The target was a putative HNH endonuclease from Limdunavirus, or possibly one domain of it: MIIQDFPNYSIFKDGTVVNNISGKQLKPSEDRYGYKFVGLYKNKRRFYFRVHRLLAIHFINNPQNLSYVNHKDEDKSNNSVDNLEWCTPSYNVNYGTRNIRMAQTQGHSIKAFKNGIFVGSFYSERKCARELNIDPSHVSKAVRGLQKTAGGYTFEYDI

The starting binder was this nanobody: QVQLQESGGGLVQAGGSLRLSCAASGSDDSFEDMGWYRQAPGKQREFVAISQFLFTDYAGSVKGRFTISRDNAKNTVYLQMNSLEPEDTAVYYCNVDNPLGNYWGQGTQVTVSA

Backbone model:
């Protein structure tokens, strides 16, 4: 589908953006929040677009004129039409595990591993520390990479 | 660096109109989103209006009275405010966003007298 107001570019349902003049696929960049974006040229001027929003504009009906686009699986790199939906700002902030994450100051859920083996996923560092019987400050340091382990566990942010 | 210059604020009687402008300079790059927020004394900053690619949205309290528009060639966003009420009294802030950054203006005072 030709991108509206940008006749030199096409977008496909899998999130691929192509320059129609060169025939080449654009390689998306990543913004500071992890969203994929592309730069399109018109009249010698560069216009930046987040890919998930271009997809929604061209392939997803918006009868309620909503302003935000949500990734249903919470993976900002998964820019397929089936993974996207129009939403409100409030819905986008509160979607899925985001409400659970707002109960922690760091804003991220975490996975815990022991000897490389997954033991659980927790929506806050305090929840993790409580369930694993570890000092919360040690969990926080281990999650941020300031120390290797806490209580014999390793951790990853679940982004 | 991107700099925002807001203008058009002031004092107006209830039922009057104002037109706010916000021009972005310091970059030739476009913005995906350009919008307006406001903050009344003692309140949190609240959404007023946003102009996105092909879409606009408004806070319920201003819908039908305020109109957002933009001129991409000038990197400028406008807010036409009609039928102003004392409850519209606030500092109005311009906000622009693209993947490279999110930028705020310093604000312009709008005061609506009874």
């Amino acid at each position: 589908m030709i991108i509206q107001d940008f006749p030199n570019y096409s977008i496909f349902k899998d999130g691929t953006v192509v320059n129609n003049i060169s025939g080449k696929q654009l390689k998306p960049s990543e913004d500071r929040y992890g969203y994929k974006f592309v730069g399109l040229y018109k009249n010698k001027r560069r216009f930046y677009f987040r890919v998930h929003r271009l997809l929604a504009i061209h392939f997803i009906n918006n009868p309620q004129n909503l302003s935000y686009v949500n990734h249903k699986d919470e993976d900002k790199s998964n820019n397929s039409v089936d993974n996207l939906e129009w939403c409100t700002p409030s819905y986008n902030v509160n979607y899925g595990t985001r409400n659970i994450r707002m109960a922690q100051t760091q804003g991220h859920s975490i996975k815990a591993f022991k000897n490389g083996i997954f033991v659980g996923s927790f929506y806050s560092e305090r929840k993790c520390a409580r369930e694993l019987n570890i000092d919360p400050s040690h969990v926080s340091k281990a999650v941020r990479g300031l120390q290797k382990t806490a209580g014999g566990y390793t951790f990853e942010y679940d982004i | 660096q991107v700099q925002l210059q807001e203008s058009g604020g002031g004092l107006v009687q209830a039922g009057g109109s104002l037109r706010l402008s916000c021009a972005a300079s310091g970059s030739d790059d476009s913005f995906e989103d350009m919008g307006w927020y406001r903050q009344a004394p003692g309140k949190q900053r609240e959404f007023v209006a946003i102009s996105q690619f092909l879409f606009t949205d408004y806070a319920g309290s201003v819908k039908g009275r305020f109109t957002i528009s933009r001129d991409n060639a000038k990197n400028t966003v406008y807010l036409q405010m009609n039928s102003l009420e004392p409850e519209d009294t606030a500092v109005y802030y311009c906000n622009v966003d693209n993947p490279l950054g999110n930028y705020w203006g310093q604000g312009t005072q709008v005061t609506v007298s009874a």

The site combined target strands, bearing R45, R46, F47, Y48, F49 and R50, with a helical patch at R53, L54, I57 and H58 and nearby loops. The nanobody's CDR1 lay along the strands, CDR2 met the helical patch, and CDR3 reached target R32, F37, Y48 and R50.

All structures and effects on binding here were computed, and none was tested experimentally. Numbering is sequential along each chain, and mutations always belong to the binder. Each step was compared with the best design up to then, the parent sequence.

## Step 1: Q52M, D97E, N102D

In CDR2, Q52 only grazed target R53 and S67. In CDR3, D97 formed salt bridges with target R32 and R50, while N102 brushed R32. The variant came out ahead in the prediction and became the parent sequence. M52 settled against target S67, E97 kept the salt bridges, and D102 stayed peripheral. Closer packing or extra negative charge near arginines may have helped, but no mutation could be credited individually.

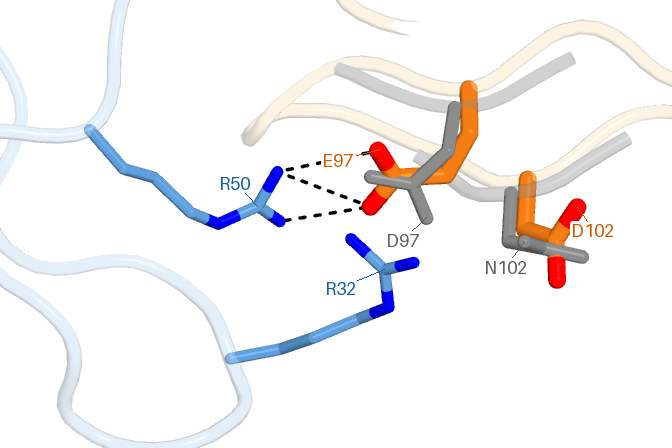
D97E and N102D beside target R32 and R50, with old side chains gray, new ones orange and target residues blue. Dashes in these pictures mark polar contacts in a single prediction; the text follows the consensus of the predictions, so the two can differ.

## Step 2: E32L, F55G, G101N

E32 in CDR1 lay against target F49, formed salt bridges with R50 and R53, and hydrogen-bonded to the R50 backbone. F55 in CDR2 rested on target I57, S67 and W86, and G101 in CDR3 skimmed R32. This design ranked far worse. It could not be placed reliably on the target, so its contacts were unknown. Losing a charged anchor together with an aromatic ring was a plausible cause.

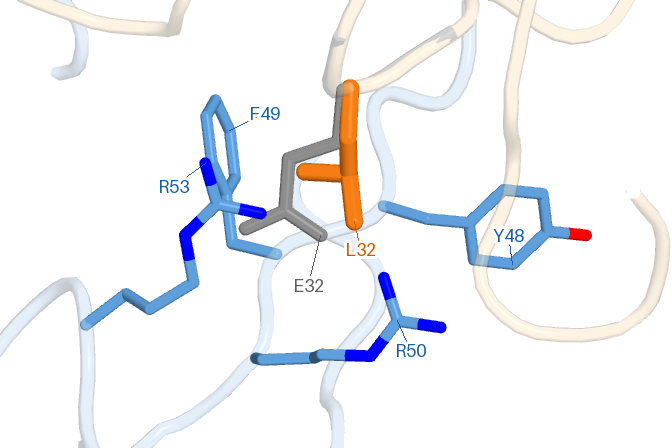
E32L, laid onto the earlier design's pose, near target Y48, F49, R50 and R53.

## Step 3: D28S, F53W, F55G

D28 in CDR1 made a backbone hydrogen bond to target R45. F53 in CDR2 nestled among target F6, F49, L54 and I57, with binder F55 also reaching I57. The modelled interaction got weaker. S28 kept the bond, W53 traded target F6 for Q4 and H58, and G55 made no lasting contact. The binder shifted, perhaps to accommodate the larger ring or because F55 no longer braced it.

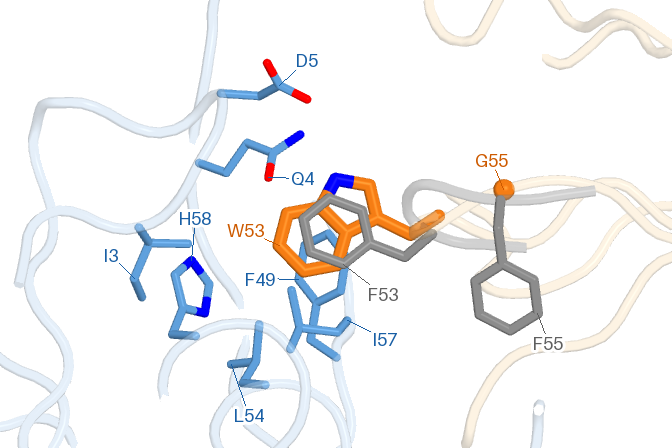
F53W and F55G near target Q4, F49, L54, I57 and H58, with the old binder laid onto the new pose.

## Step 4: D28H

Here D28, with its backbone bond to target R45, was changed alone. The ranking stayed about level, and the parent sequence was retained. H28 made the same bond, as serine had, which suggested that the main chain mattered more than the side chain.

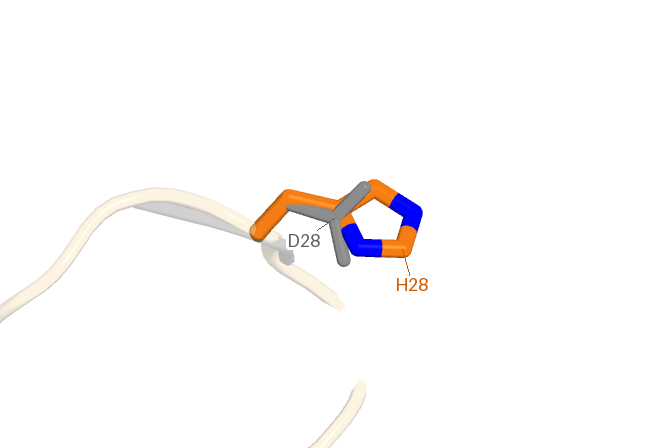
D28H, with the old binder laid onto the new pose and no target residue close enough to draw.

## Step 5: F53L

Leucine replaced the ring that sat among target F6, F49, L54 and I57. The design fell behind in the prediction. L53 reached only F49 and I57, and the binder moved, bringing its own L54 against target I57. Leucine is hydrophobic too, so the pocket probably needed the breadth of a ring.

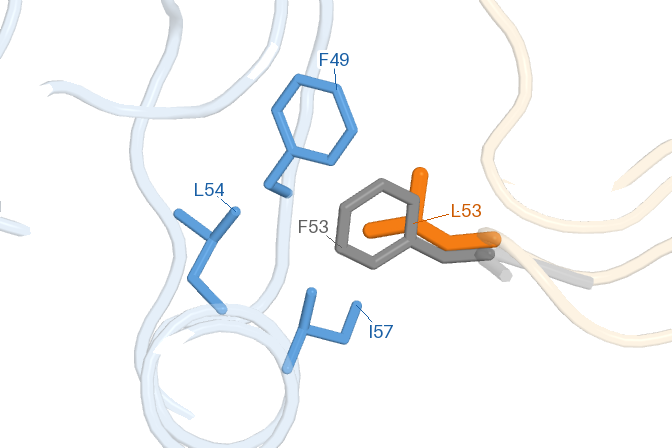
F53L near target F49, L54 and I57, with the old binder laid onto the new pose.

## Step 6: D29F, M52L, F53M

D29 in CDR1 paired with target R46 and leaned on Y48, M52 touched target S67, and F53 filled the hydrophobic pocket. The combination ranked worse. L52 still met S67, but F29 found no stable partner and M53 retained only target F49. As the pose changed, binder D28 swapped its backbone bond to target R45 for a salt bridge. The lost R46 pairing and underfilled pocket were likely costs.

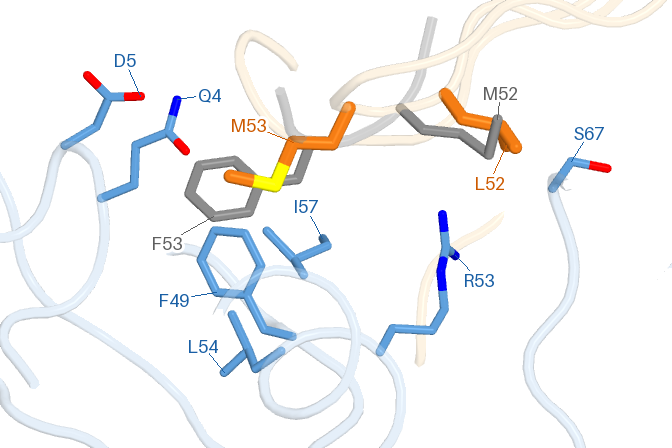
F53M and M52L near target F49, R53, L54, I57 and S67.

## Step 7: E32L, F55A, D102G

E32 had bridged target R50 and R53, F55 had covered target I57, S67 and W86, and D102 had hovered near target R32. The predicted interaction weakened. In a shifted pose, L32 lay on target F47, Y48 and F49, A55 hardly reached the target, and G102 remained marginal. Binder D33 switched its salt bridge from target R53 to R50. The new hydrophobic contacts apparently did not make up for the losses.

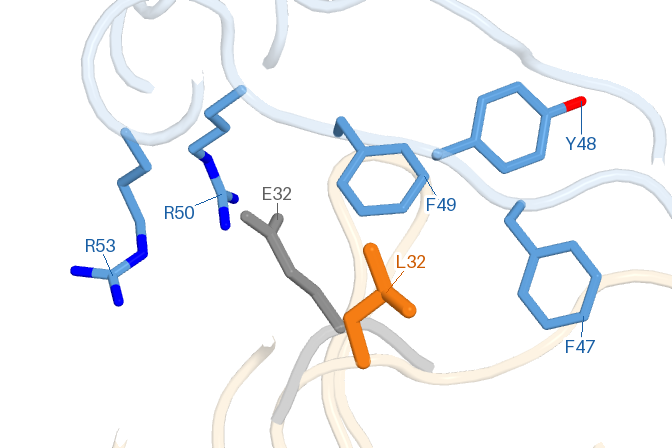
E32L among target F47, Y48, F49, R50 and R53.

## Step 8: L54S

The binder's L54, in CDR2, rested against target Q4. With serine there, the design came out behind in the prediction. S54 had no persistent contact, and neighboring F53 lost target F6. The leucine therefore seemed to help seat the adjacent ring.

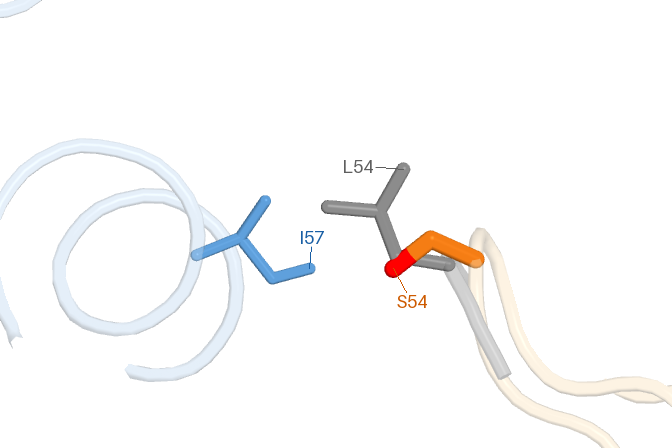
L54S near target I57, with the old binder laid onto the new pose.

## Step 9: S30M, L54T, N98D

S30 in CDR1 hydrogen-bonded to the backbone of target R46 and touched F47. Binder L54 met target Q4, while N98 in CDR3 grazed target R32, Y48 and R50. The modelled interaction got much weaker. M30 lay against target R45 and F47, bonding to R46 through its backbone. T54 still met Q4, and D98 stayed marginal. The binder moved, its framework reaching target D135 and H138 while its N75 lost target R45. Methionine's bulk may have disturbed the fit along the strand.

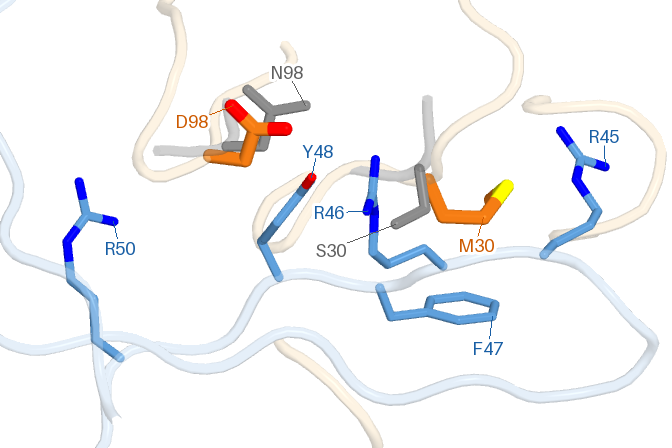
S30M and N98D near target R45, R46, F47, Y48 and R50, with the old binder laid onto the new pose.

## Step 10: D29S, D33W, F53L

In CDR1, D29 and D33 formed salt bridges with target R46 and R53 respectively, while F53 occupied the pocket. The variant ranked worse. S29 kept only target Y48, W33 found Y68, and L53 slid to F47 and F49. Binder E32 also lost its bond to the target R50 backbone. F53L had been unfavorable alone, so the cost of removing the acids was unclear.

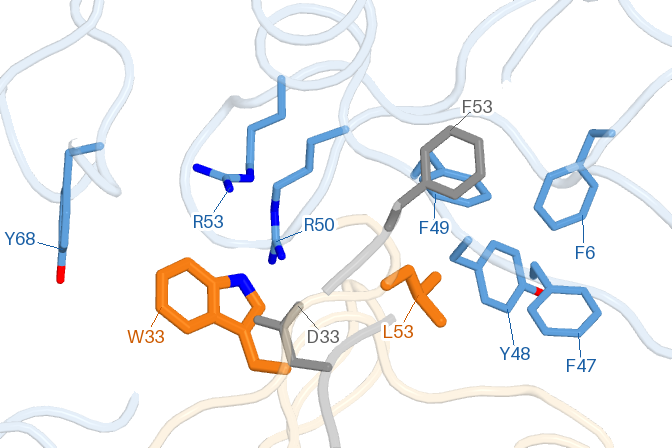
F53L and D33W near target F47, F49, R53 and Y68.

## Step 11: E32L, F53Y, G101N

E32 held target R50 and R53, F53 sat by target F6, F49, L54 and I57, and G101 lay at the edge of target R32. The prediction was essentially a tie, leaving the parent sequence in place. L32 rested on target Y48 and F49, and binder D33 lost its salt bridge. However, Y53 hydrogen-bonded to the target Q4 backbone, and N101 made a backbone bond to R32. These gains may have balanced the lost charge pairs.

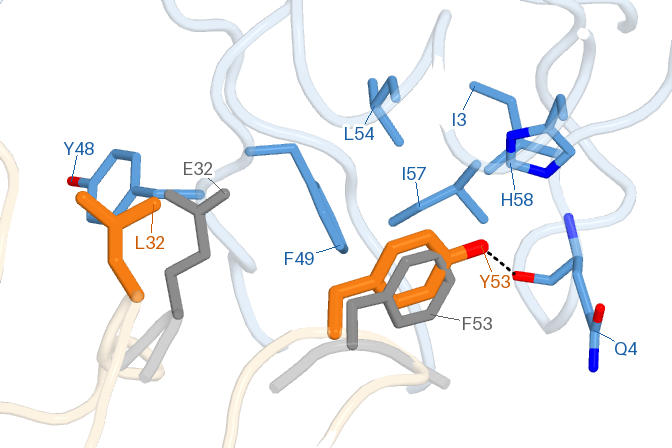
F53Y and E32L near target Q4, Y48, F49, L54, I57 and H58.

## Step 12: E32D, M52N, P99F

E32 reached target R50 and R53, and M52 touched target S67. P99 in CDR3 fitted against target F37, Y48 and R50, with a backbone bond to R32. This variant landed far behind in the prediction, and no trustworthy arrangement of the complex emerged. Aspartate may have been too short, or phenylalanine too bulky for the proline's niche, but the mutations could not be separated.

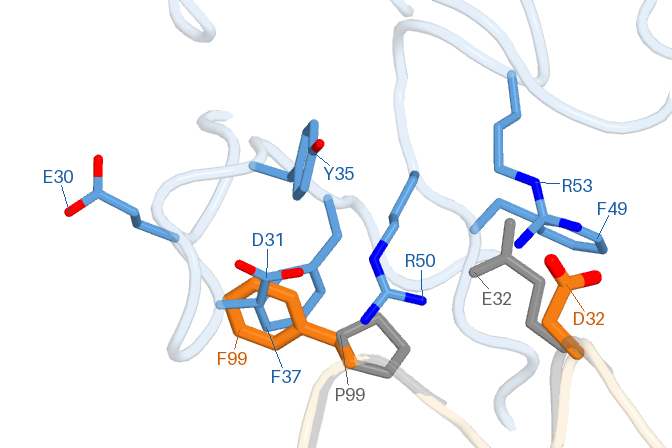
P99F and E32D, laid onto the earlier design's pose, near target F37, F49, R50 and R53.

## Step 13: D28S, E32L, F55S

D28 bonded to target R45, E32 engaged target R50 and R53, and F55 lay over target I57, S67 and W86. The ranking was far worse. S28 preserved its bond, L32 touched target Y48, F49 and R50 without salt bridges, and S55 made only glancing contact. The binder shifted, and its L100 left target Y48. As in steps 2 and 7, giving up both E32 and F55 seemed costly.

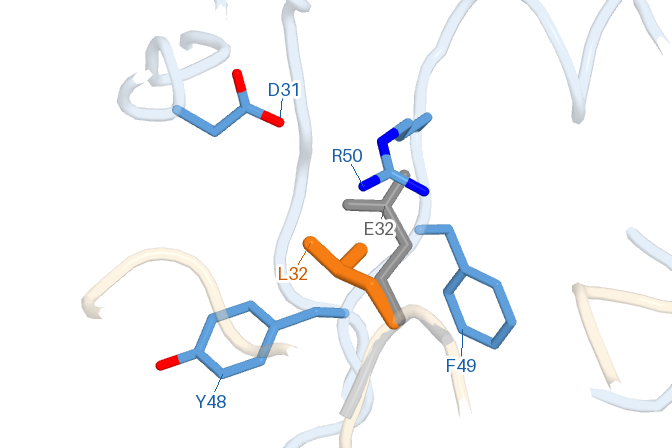
E32L near target Y48, F49 and R50, with the old binder laid onto the new pose.

## Step 14: F53Y

This mutation added only a hydroxyl to the ring lying among target F6, F49, L54 and I57. The modelled interaction got stronger, and this became the parent sequence. Y53 gave up F6, kept the rest, and hydrogen-bonded to target H58 and the Q4 backbone. Binder L54 also gained target I57. Tyrosine probably suited a hydrophobic pocket with polar partners at its rim. In hindsight, the other mutations in step 11 had likely cancelled this benefit.

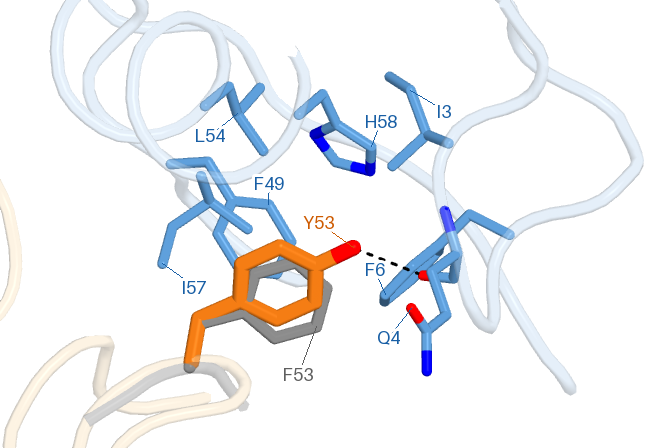
F53Y among target Q4, F6, F49, L54, I57 and H58.

## Step 15: E32M, L54G, D102G

E32 paired with target R50 and R53, binder L54 touched target Q4 and I57, and D102 brushed target R32. The design came out far behind in the prediction. M32 lay on target Y48 and R50, while both glycines made scant contact. The pose moved, and Y53 lost its bond to target H58. Removing the charge and the ring's supporting leucine probably loosened both CDR1 and CDR2.

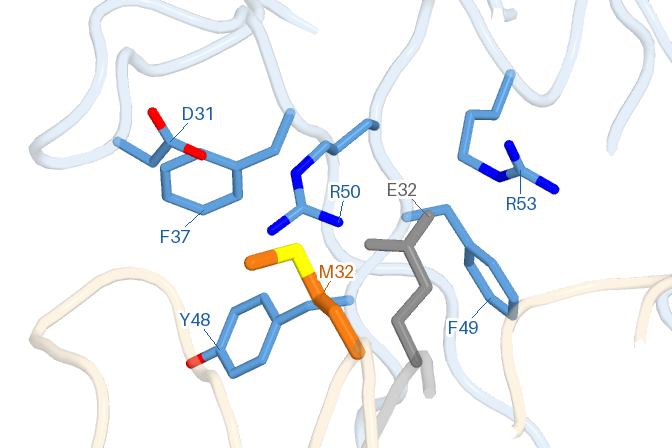
E32M near target Y48, F49, R50 and R53.

## Step 16: S30W, D33A, Y53V

S30 bonded to the target R46 backbone, D33 paired with target R53, and Y53 filled the pocket while bonding to its rim. The predicted interaction became much weaker. W30 spread over target R45, F47 and F49 without the hydrogen bonds, A33 lost contact, and V53 scarcely reached F49. The binder was displaced, probably reflecting both a crowded strand and a vacated pocket.

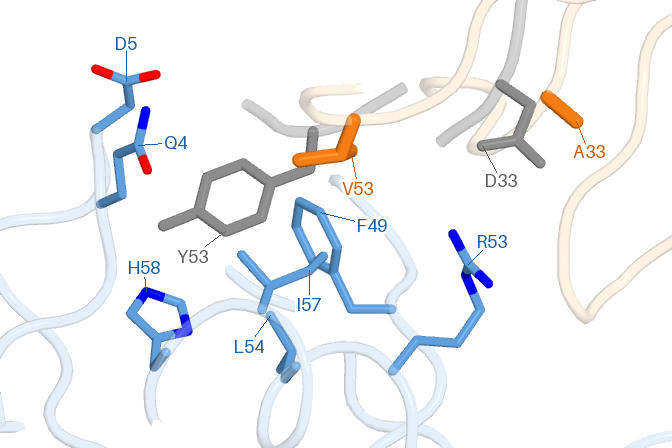
Y53V and D33A near target Q4, F49, R53, L54, I57 and H58.

## Step 17: Y53F, D57N, D102N

Y53 bonded to target Q4 and H58, D57 in CDR2 skimmed target N65 and S67, and D102 sat near target R32. The variant ranked far worse. F53 stayed in the pocket without hydrogen bonds, N57 bonded to the target N65 backbone, and N102 remained peripheral. Losing the hydroxyl likely contributed, as might the reduced negative charge, though the contacts did not fully explain so large a drop.

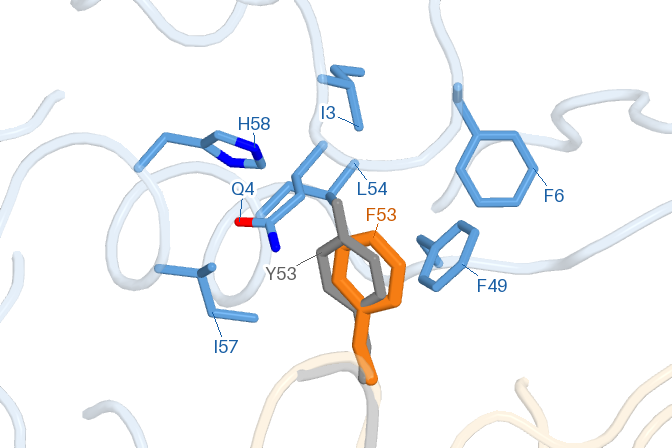
Y53F among target Q4, F6, F49, L54, I57 and H58.

## What the target asks of a binder

The best design came from step 14 and carried Q52M, F53Y, D97E and N102D: QVQLQESGGGLVQAGGSLRLSCAASGSDDSFEDMGWYRQAPGKQREFVAISMYLFTDYAGSVKGRFTISRDNAKNTVYLQMNSLEPEDTAVYYCNVENPLGDYWGQGTQVTVSA

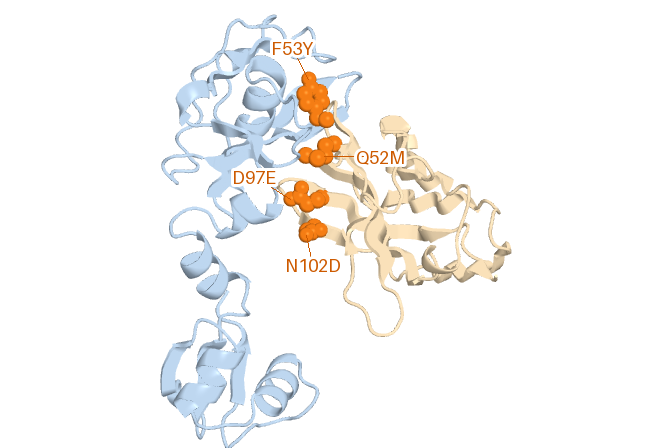
The final complex, with the target pale blue, the binder pale orange and side chains that differ from the start as orange spheres.

It ranked far better than the start, with moderate confidence in its predicted interface.

The predictions favored tyrosine at binder position 53, covering target F49, L54 and I57 and bonding to Q4 and H58. Leucine beside it at 54 was preferred to serine. Variants without F55 all ranked worse, although it never changed alone.

Acids faced the target's arginines: binder D29 met R46, E32 met R50 and R53, D33 met R53, and E97 met R50. A small S30 fitted the strand, and P99 and L100 covered target Y48. Evidence for these came from contacts and combined mutations, while position 28 tolerated a change on its own.

Overall, the predictions favored keeping those acids and avoiding bulk at 30, aliphatic side chains at 53, small ones at 54, and the joint loss of E32 and F55.